Designing a minibinder against a DUF2521 family protein

The target was a DUF2521 family protein from Alkalicoccobacillus, possibly a single domain of the full protein. The binder was a 64-residue miniprotein.

Target sequence: MRGVVRMDVIKTLADKRREKRWNFERKLLQDITLKDIEHQYKQTFASSLSKQFIDSPMLVDPSLDIGIDAYLLGAGYSRFYQYGENEQQAKSRAEDELTDLSFDMFNLLMCWTESGEHYGDQLGIACDVYVDQLWQKGFQMGAKRYRMKLH

Starting binder sequence: MTPRQRRIRRLLRRNLHKFQRYLYWAIALAAQGGGSDDDQADIAYYLRWAVFHWNQYRAVKALE

A model of the two together, with the target as the first chain:
Amino acid sequence: MRGVVRMDVIKTLADKRREKRWNFERKLLQDITLKDIEHQYKQTFASSLSKQFIDSPMLVDPSLDIGIDAYLLGAGYSRFYQYGENEQQAKSRAEDELTDLSFDMFNLLMCWTESGEHYGDQLGIACDVYVDQLWQKGFQMGAKRYRMKLH
Amino acid sequence: MTPRQRRIRRLLRRNLHKFQRYLYWAIALAAQGGGSDDDQADIAYYLRWAVFHWNQYRAVKALE
Repeated sequence: MRGVVRMDVIKTLADKRREKRWNFERKLLQDITLKDIEHQYKQTFASSLSKQFIDSPMLVDPSLDIGIDAYLLGAGYSRFYQYGENEQQAKSRAEDELTDLSFDMFNLLMCWTESGEHYGDQLGIACDVYVDQLWQKGFQMGAKRYRMKLH
Repeated sequence: MTPRQRRIRRLLRRNLHKFQRYLYWAIALAAQGGGSDDDQADIAYYLRWAVFHWNQYRAVKALE
């Protein structure tokens, strides 16, 4: 029966590249704690949502997941720092991806709020702020790592 | 393809990717030893979010 399943089969080049990216991302996540991301989430939405709503586990976990994505996106775009781009220039490259993450955050929150409420502008702004702040932290940490590699 | 179909396919790709990513992170950390309380907490976190994205993938798949 042995040898029928080769679980350690030859990896494709694409598989090796994906795992390299995931390993780099995991190391970047050692630079920010889950508590730091949770703090950013709670701070950003404190004026828009009730504390009971914000503290719900059904919102905290998915909000952290989106925050991690924003952080890793910023860290990935920090590679343009080594080509002389500042943070704002790099952020403009990521505009569509940031909009998608902010929309994901907005949709998450709308699933758990009453549909008749008219707080879209303030809530939408908070979603933008949340994603932008974590993107910026990721960019700064990624840029720091690239600077260390040059030295 | 309709806008709805494009959105569903994007959500499928995204949730499948994140499931695979979190699962890979959990396995990689466990392979390094994973014996500390901090390591165990991180492994549990990655597995919880892997399960979350798998459940989301299946829910979106049912809408296809």

The site on the target was largely helical. It combined an acidic patch (Asp61, Asp65, Asp69 and Asp104), hydrophobic side chains (Trp22, Leu29, Leu34, Leu64, Ile68 and Leu72) and the basic Arg26. In the starting model, the binder's first helix laid His17, Gln20, Arg21, Tyr24 and Trp25 against target Trp22, while its Arg14, Lys18 and Arg21 formed salt bridges with the acidic patch. Its second helix contributed Tyr45, Arg48, Trp49, Phe52 and His53.

All structures and binding effects described here were computed and would need experiments to confirm them. Each design was made from, and compared with, the best one so far, called the reference.

1. With H17N applied, binding to the target was predicted to be maintained. In the first helix, binder His17 had packed on target Trp22, whereas the smaller Asn17 only grazed it. This ring contact therefore seemed to contribute little, perhaps because several other binder residues also covered the tryptophan. The starting design remained the reference.

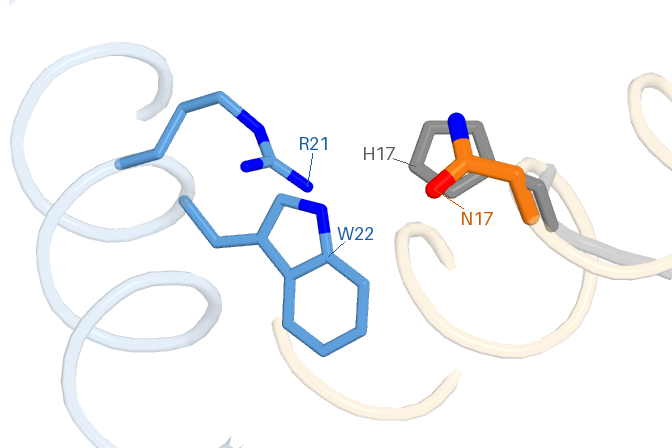
H17N near target Arg21 and Trp22, with the old side chain in gray, the new one in orange and the target's residues in blue. Here and below, any dashes link polar atoms that lie close in one sampled model; the text goes by what most predictions agree on, which may be fewer bonds.

2. The next design modeled was R13E+Q20E, and it appeared to enhance binding. Binder position 13 made no stable contact as either arginine or glutamate. Nearby in the first helix, Glu20 kept the packing of Gln20 on target Trp22 and added a salt bridge to target Arg18. Binder Tyr22 and Trp25 also gained packing on target Ile68, and binder Ala28 on target Arg26. In exchange, binder His17 and Trp25 lost their packing on target Trp22, as did binder Trp49 on target Leu64. The new charge pair was a plausible contributor, but the effects of the two mutations could not be separated. This design became the reference.

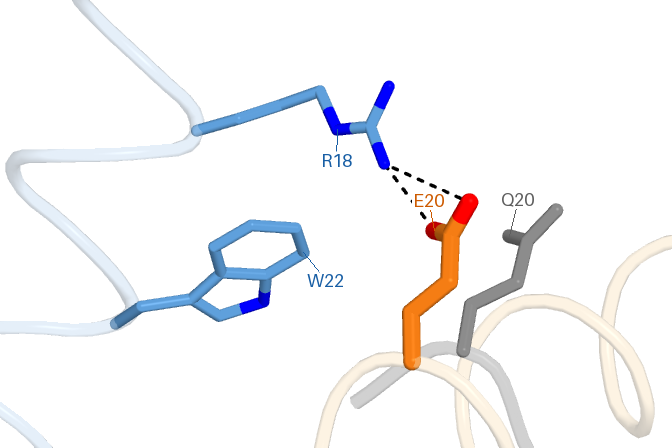
Q20E with target Arg18 and Trp22.

3. For K18D+R21K, binding was expected to be far weaker than that of the reference. Binder Lys18 had formed salt bridges with target Asp65 and Asp69, while binder Arg21 had paired with target Asp69 and packed on target Leu72. The variant could not be placed reliably on the target. An aspartate facing the acidic patch would probably be repelled, and lysine lacks arginine's broad hydrogen-bonding group, so either mutation could have done harm. The pair was discarded.

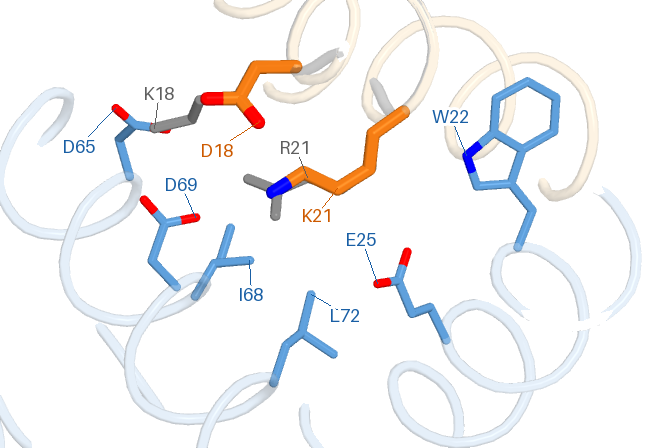
K18D+R21K laid onto the earlier design's pose, with target Trp22, Glu25, Asp65, Ile68, Asp69 and Leu72.

4. The computed verdict on H53F was reduced binding. In the reference, His53 of the binder's second helix lay only at the fringe of target Asp65. Phe53 packed on that residue, but the distant salt bridge from binder Arg14 to target Asp104 disappeared. A nonpolar ring can shield a carboxylate from water without offering a hydrogen bond in return, which may explain why closer contact did not help. His53 was retained.

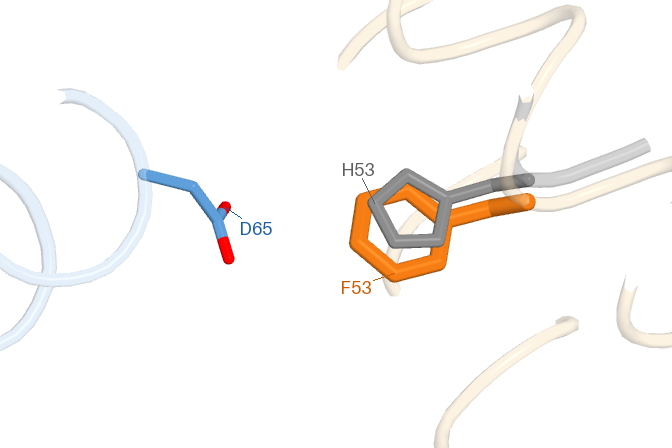
H53F beside target Asp65.

5. When E20L+R21K was introduced, predicted binding weakened sharply. Binder Glu20 had engaged target Arg18 and Trp22, and binder Arg21 had engaged target Asp69 and Leu72. The variant adopted a different pose, in which neither Leu20 nor Lys21 held a stable contact. Both designs containing R21K had now fared very poorly, suggesting that positive charge alone was not enough there, although each carried a second mutation. The reference was unchanged.

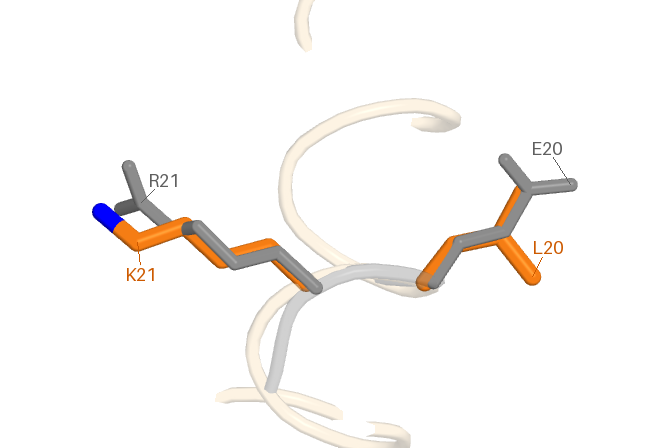
E20L+R21K with the old binder laid onto the new pose, where no target residue is close enough to be drawn.

6. Upon mutation to Y24H+R48K, the complex was predicted to form less readily. In the binder's first helix, His24 preserved the packing of Tyr24 on target Trp22 and added a hydrogen bond to target Asn23. In the second, Lys48 preserved the salt bridge of Arg48 to target Asp61. The contacts thus did not explain the decline, and this design was set aside.

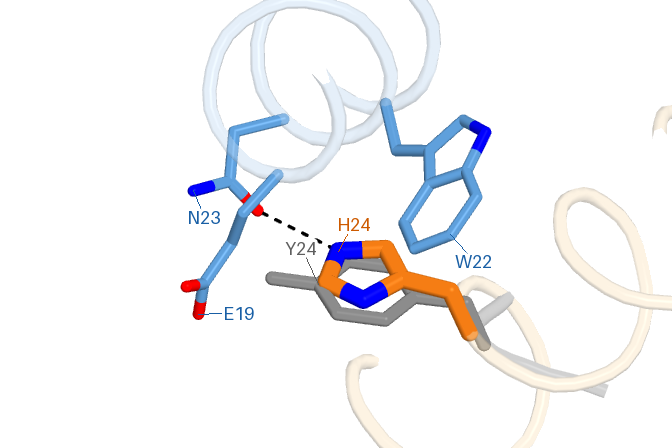
Y24H with target Glu19, Trp22 and Asn23.

7. With D42N applied, binding was presumably enhanced, according to the model. Position 42 in the binder's second helix packed on target Leu34 both before and after. Asparagine has nearly the shape of aspartate but no charge, which probably suited a hydrophobic neighbor better. Elsewhere, binder His17 and Trp25 regained their packing on target Trp22, while binder Tyr22 lost its packing on target Ile68. This design became the reference, carrying R13E+Q20E+D42N.

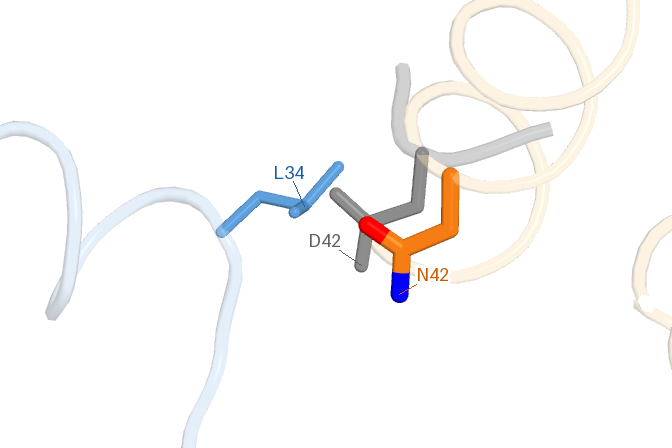
D42N beside target Leu34.

8. Modeling of E20Q+Y22H indicated severely impaired binding. Binder Gln20 packed on target Trp22 just as Glu20 had. Binder Tyr22, also in the first helix, had hydrogen-bonded to target Asp65, but the shorter His22 scarcely reached it. Packing was also lost between binder Tyr24 and target Asn23, and between binder Tyr45 and target Asp61. The missing tyrosine hydroxyl offered a likely explanation, though the loss of charge at position 20 may have contributed. Neither mutation was kept.

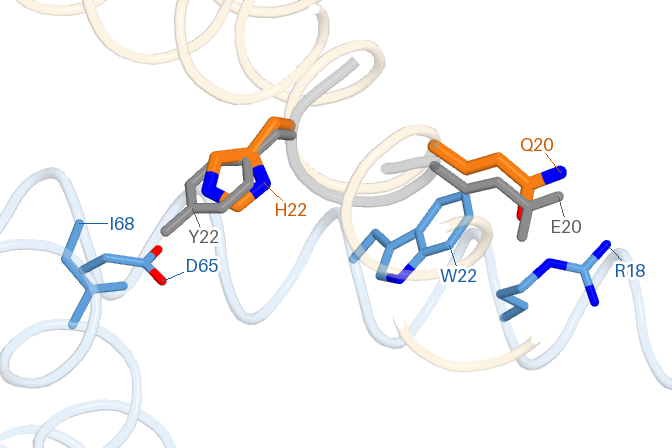
E20Q+Y22H with target Arg18, Trp22, Asp65 and Ile68.

9. For A28F, the expectation was much weaker binding than that of the reference. Ala28, late in the binder's first helix, had packed on target Arg26, and Phe28 did so too. However, binder Gln32 lost its hydrogen bond to that arginine, and binder His17 lost its packing on target Trp22, although binder Tyr22 regained target Ile68. The phenyl ring was probably too bulky for this closely fitted position and disturbed the seating of the helix. Ala28 was retained.

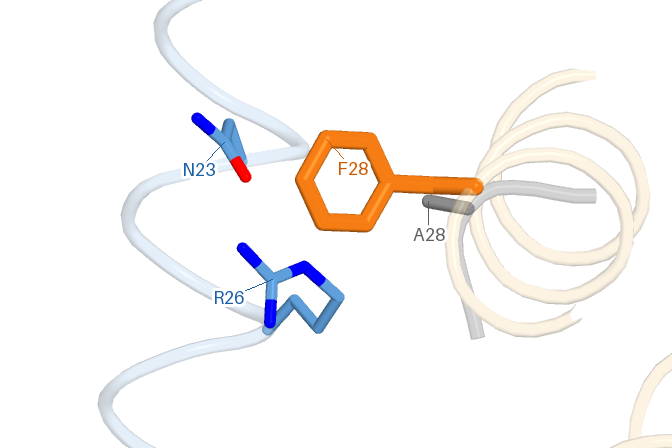
A28F with target Asn23 and Arg26.

10. The predicted verdict on Y22M+Y24P was greatly reduced binding. Binder Tyr22 had hydrogen-bonded to target Asp65, and binder Tyr24 had packed on target Glu19, Trp22 and Asn23. The pose changed, and neither replacement maintained contact with the target. Methionine cannot supply a hydroxyl, and proline lacks the backbone amide hydrogen needed in mid-helix, so both side-chain chemistry and helix geometry may have suffered. The pair was discarded.

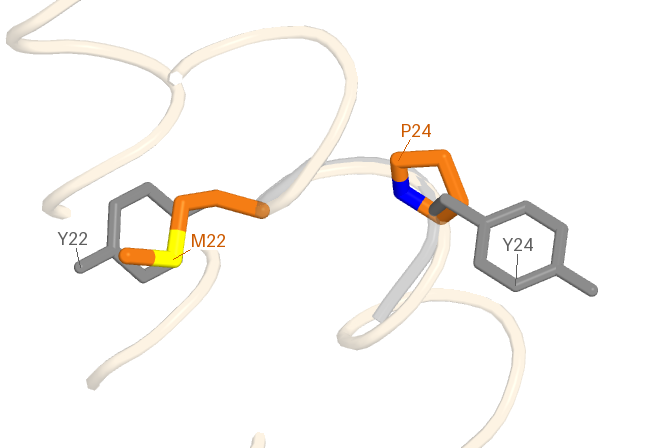
Y22M+Y24P with the old binder laid onto the new pose, where no target residue lies near enough to be shown.

11. When E20A+Y22P was introduced, computed binding fell steeply. Binder Ala20 still packed on target Trp22, but binder Pro22 made no lasting contact in place of the tyrosine's hydrogen bond to target Asp65. Proline may also have strained the first helix. Histidine, methionine and proline at position 22 had all accompanied large predicted losses, which pointed to a need for tyrosine, though none was tested alone. The reference stood.

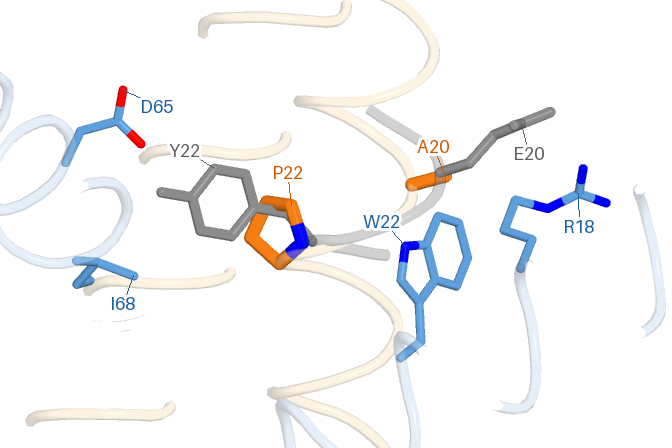
E20A+Y22P with target Arg18, Trp22, Asp65 and Ile68.

12. Upon the mutation W49I, the modeled complex formed more readily. Trp49 in the binder's second helix had packed on target Asp61, Pro62 and Asp65, and Ile49 kept the aspartate contacts while giving up the proline. Around it, binder His53 gained a hydrogen bond to target Asp65, and binder Tyr22 gained packing on the same residue. Removing the large indole may have let these neighbors settle more closely around the aspartate. W49I was carried forward into the new reference.

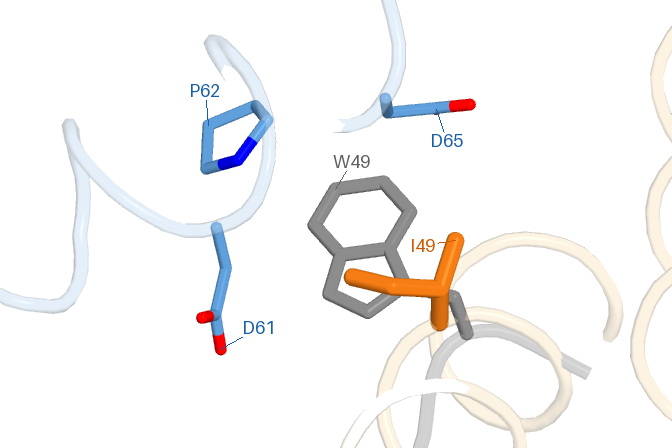
W49I with target Asp61, Pro62 and Asp65.

13. With A28T applied, predicted binding was maintained. Binder Thr28 hydrogen-bonded to target Arg26, on which alanine had simply packed. Binder Tyr24 also gained a hydrogen bond to target Asn23, and binder Tyr45 gained packing on target Ile68. The position apparently accommodated a small polar side chain, unlike the earlier phenylalanine, but the new bonds may only have replaced bonds to water. The reference kept Ala28.

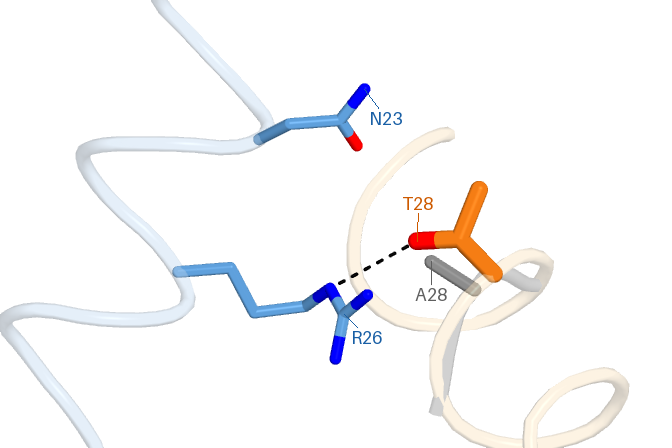
A28T with target Asn23 and Arg26.

14. In the case of Q32E, modeling suggested that binding was unaffected. Toward the end of the binder's first helix, the hydrogen bond from Gln32 to target Arg26 became a salt bridge. The attraction of such a charge pair is often offset by the cost of stripping water from it, which may have happened here. The mutation was not adopted.

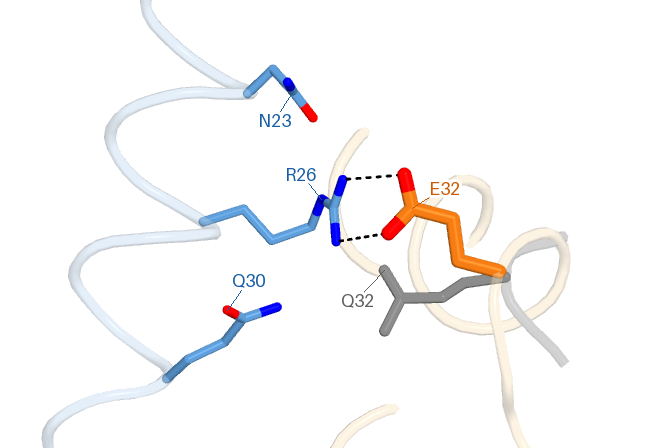
Q32E with target Asn23, Arg26 and Gln30.

15. For Q32Y, binding was expected to be on par with that of the reference. Binder Tyr32 lost the hydrogen bond to target Arg26 and found no stable alternative. Since neither adding a charge nor removing the contact mattered much, position 32 appeared peripheral to the interface. Gln32 stayed.

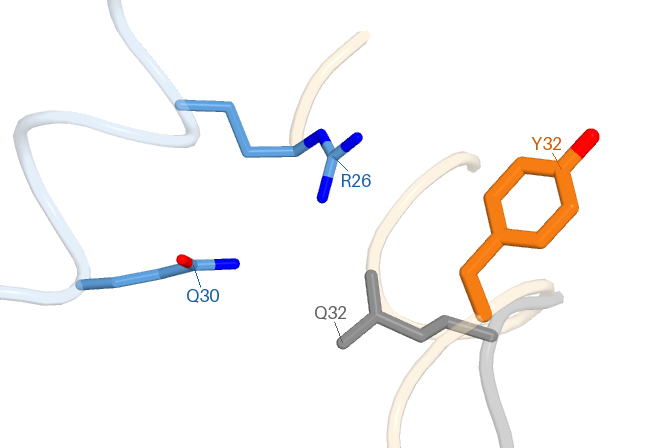
Q32Y with target Arg26 and Gln30.

16. The computed verdict on Y24H alone was unchanged binding. Binder His24 kept the tyrosine's packing on target Glu19 and Trp22, and replaced its packing on target Asn23 with a hydrogen bond. Either ring seemed to suit this surface. This cast suspicion on R48K for the decline in design 6, although the reference had changed in between. Tyr24 was retained.

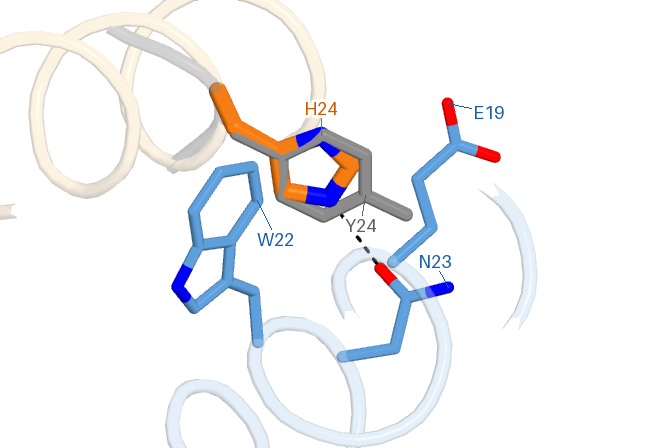
Y24H alongside target Glu19, Trp22 and Asn23.

The best design overall was design 12, which carried R13E+Q20E+D42N+W49I. Its interface was modeled with confidence, and it was predicted to bind far better than the starting design.

Final binder sequence: MTPRQRRIRRLLERNLHKFERYLYWAIALAAQGGGSDDDQANIAYYLRIAVFHWNQYRAVKALE

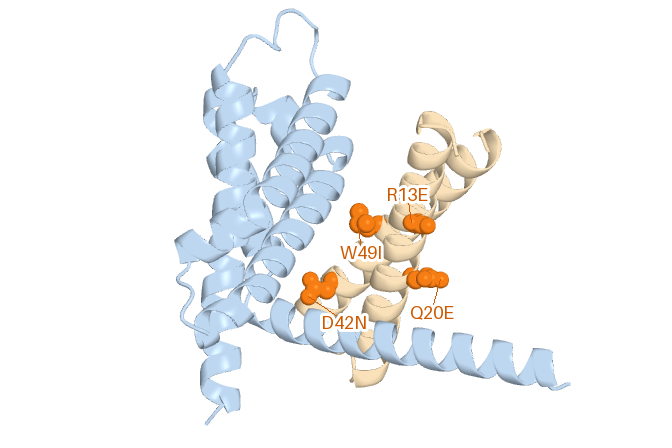
The whole final complex, with the target in pale blue, the binder in pale orange and the side chains that differ from the start as orange spheres.

The predictions favored a binder that met the target's acidic patch with positive charges and hydrogen-bond donors. Binder Arg14 paired with target Asp104, Lys18 with Asp65 and Asp69, Arg21 with Asp69, and Arg48 with Asp61, while binder Tyr22 and His53 hydrogen-bonded to target Asp65. They also favored rings against the target's hydrophobic surface. Binder Trp25 reached target Trp22, Leu29, Ile68 and Leu72, and binder Tyr45 reached target Leu34 and Leu64, though neither was varied. Tyrosine or histidine served at binder position 24.

Elsewhere on the binder, the models preferred a small side chain at 28, a neutral amide at 42 and isoleucine over tryptophan at 49. Glutamates at 13 and 20 were favored as a pair, although the salt bridge to target Arg18 was absent from the final model, and positions 17 and 32 tolerated the substitutions tried. The clearest features to avoid were bulk at 28 and a nonpolar ring at 53. On the less direct evidence of paired mutations, the predictions also argued against an acid at 18, lysine in place of Arg21 or Arg48, the loss of Tyr22, and proline within the first helix.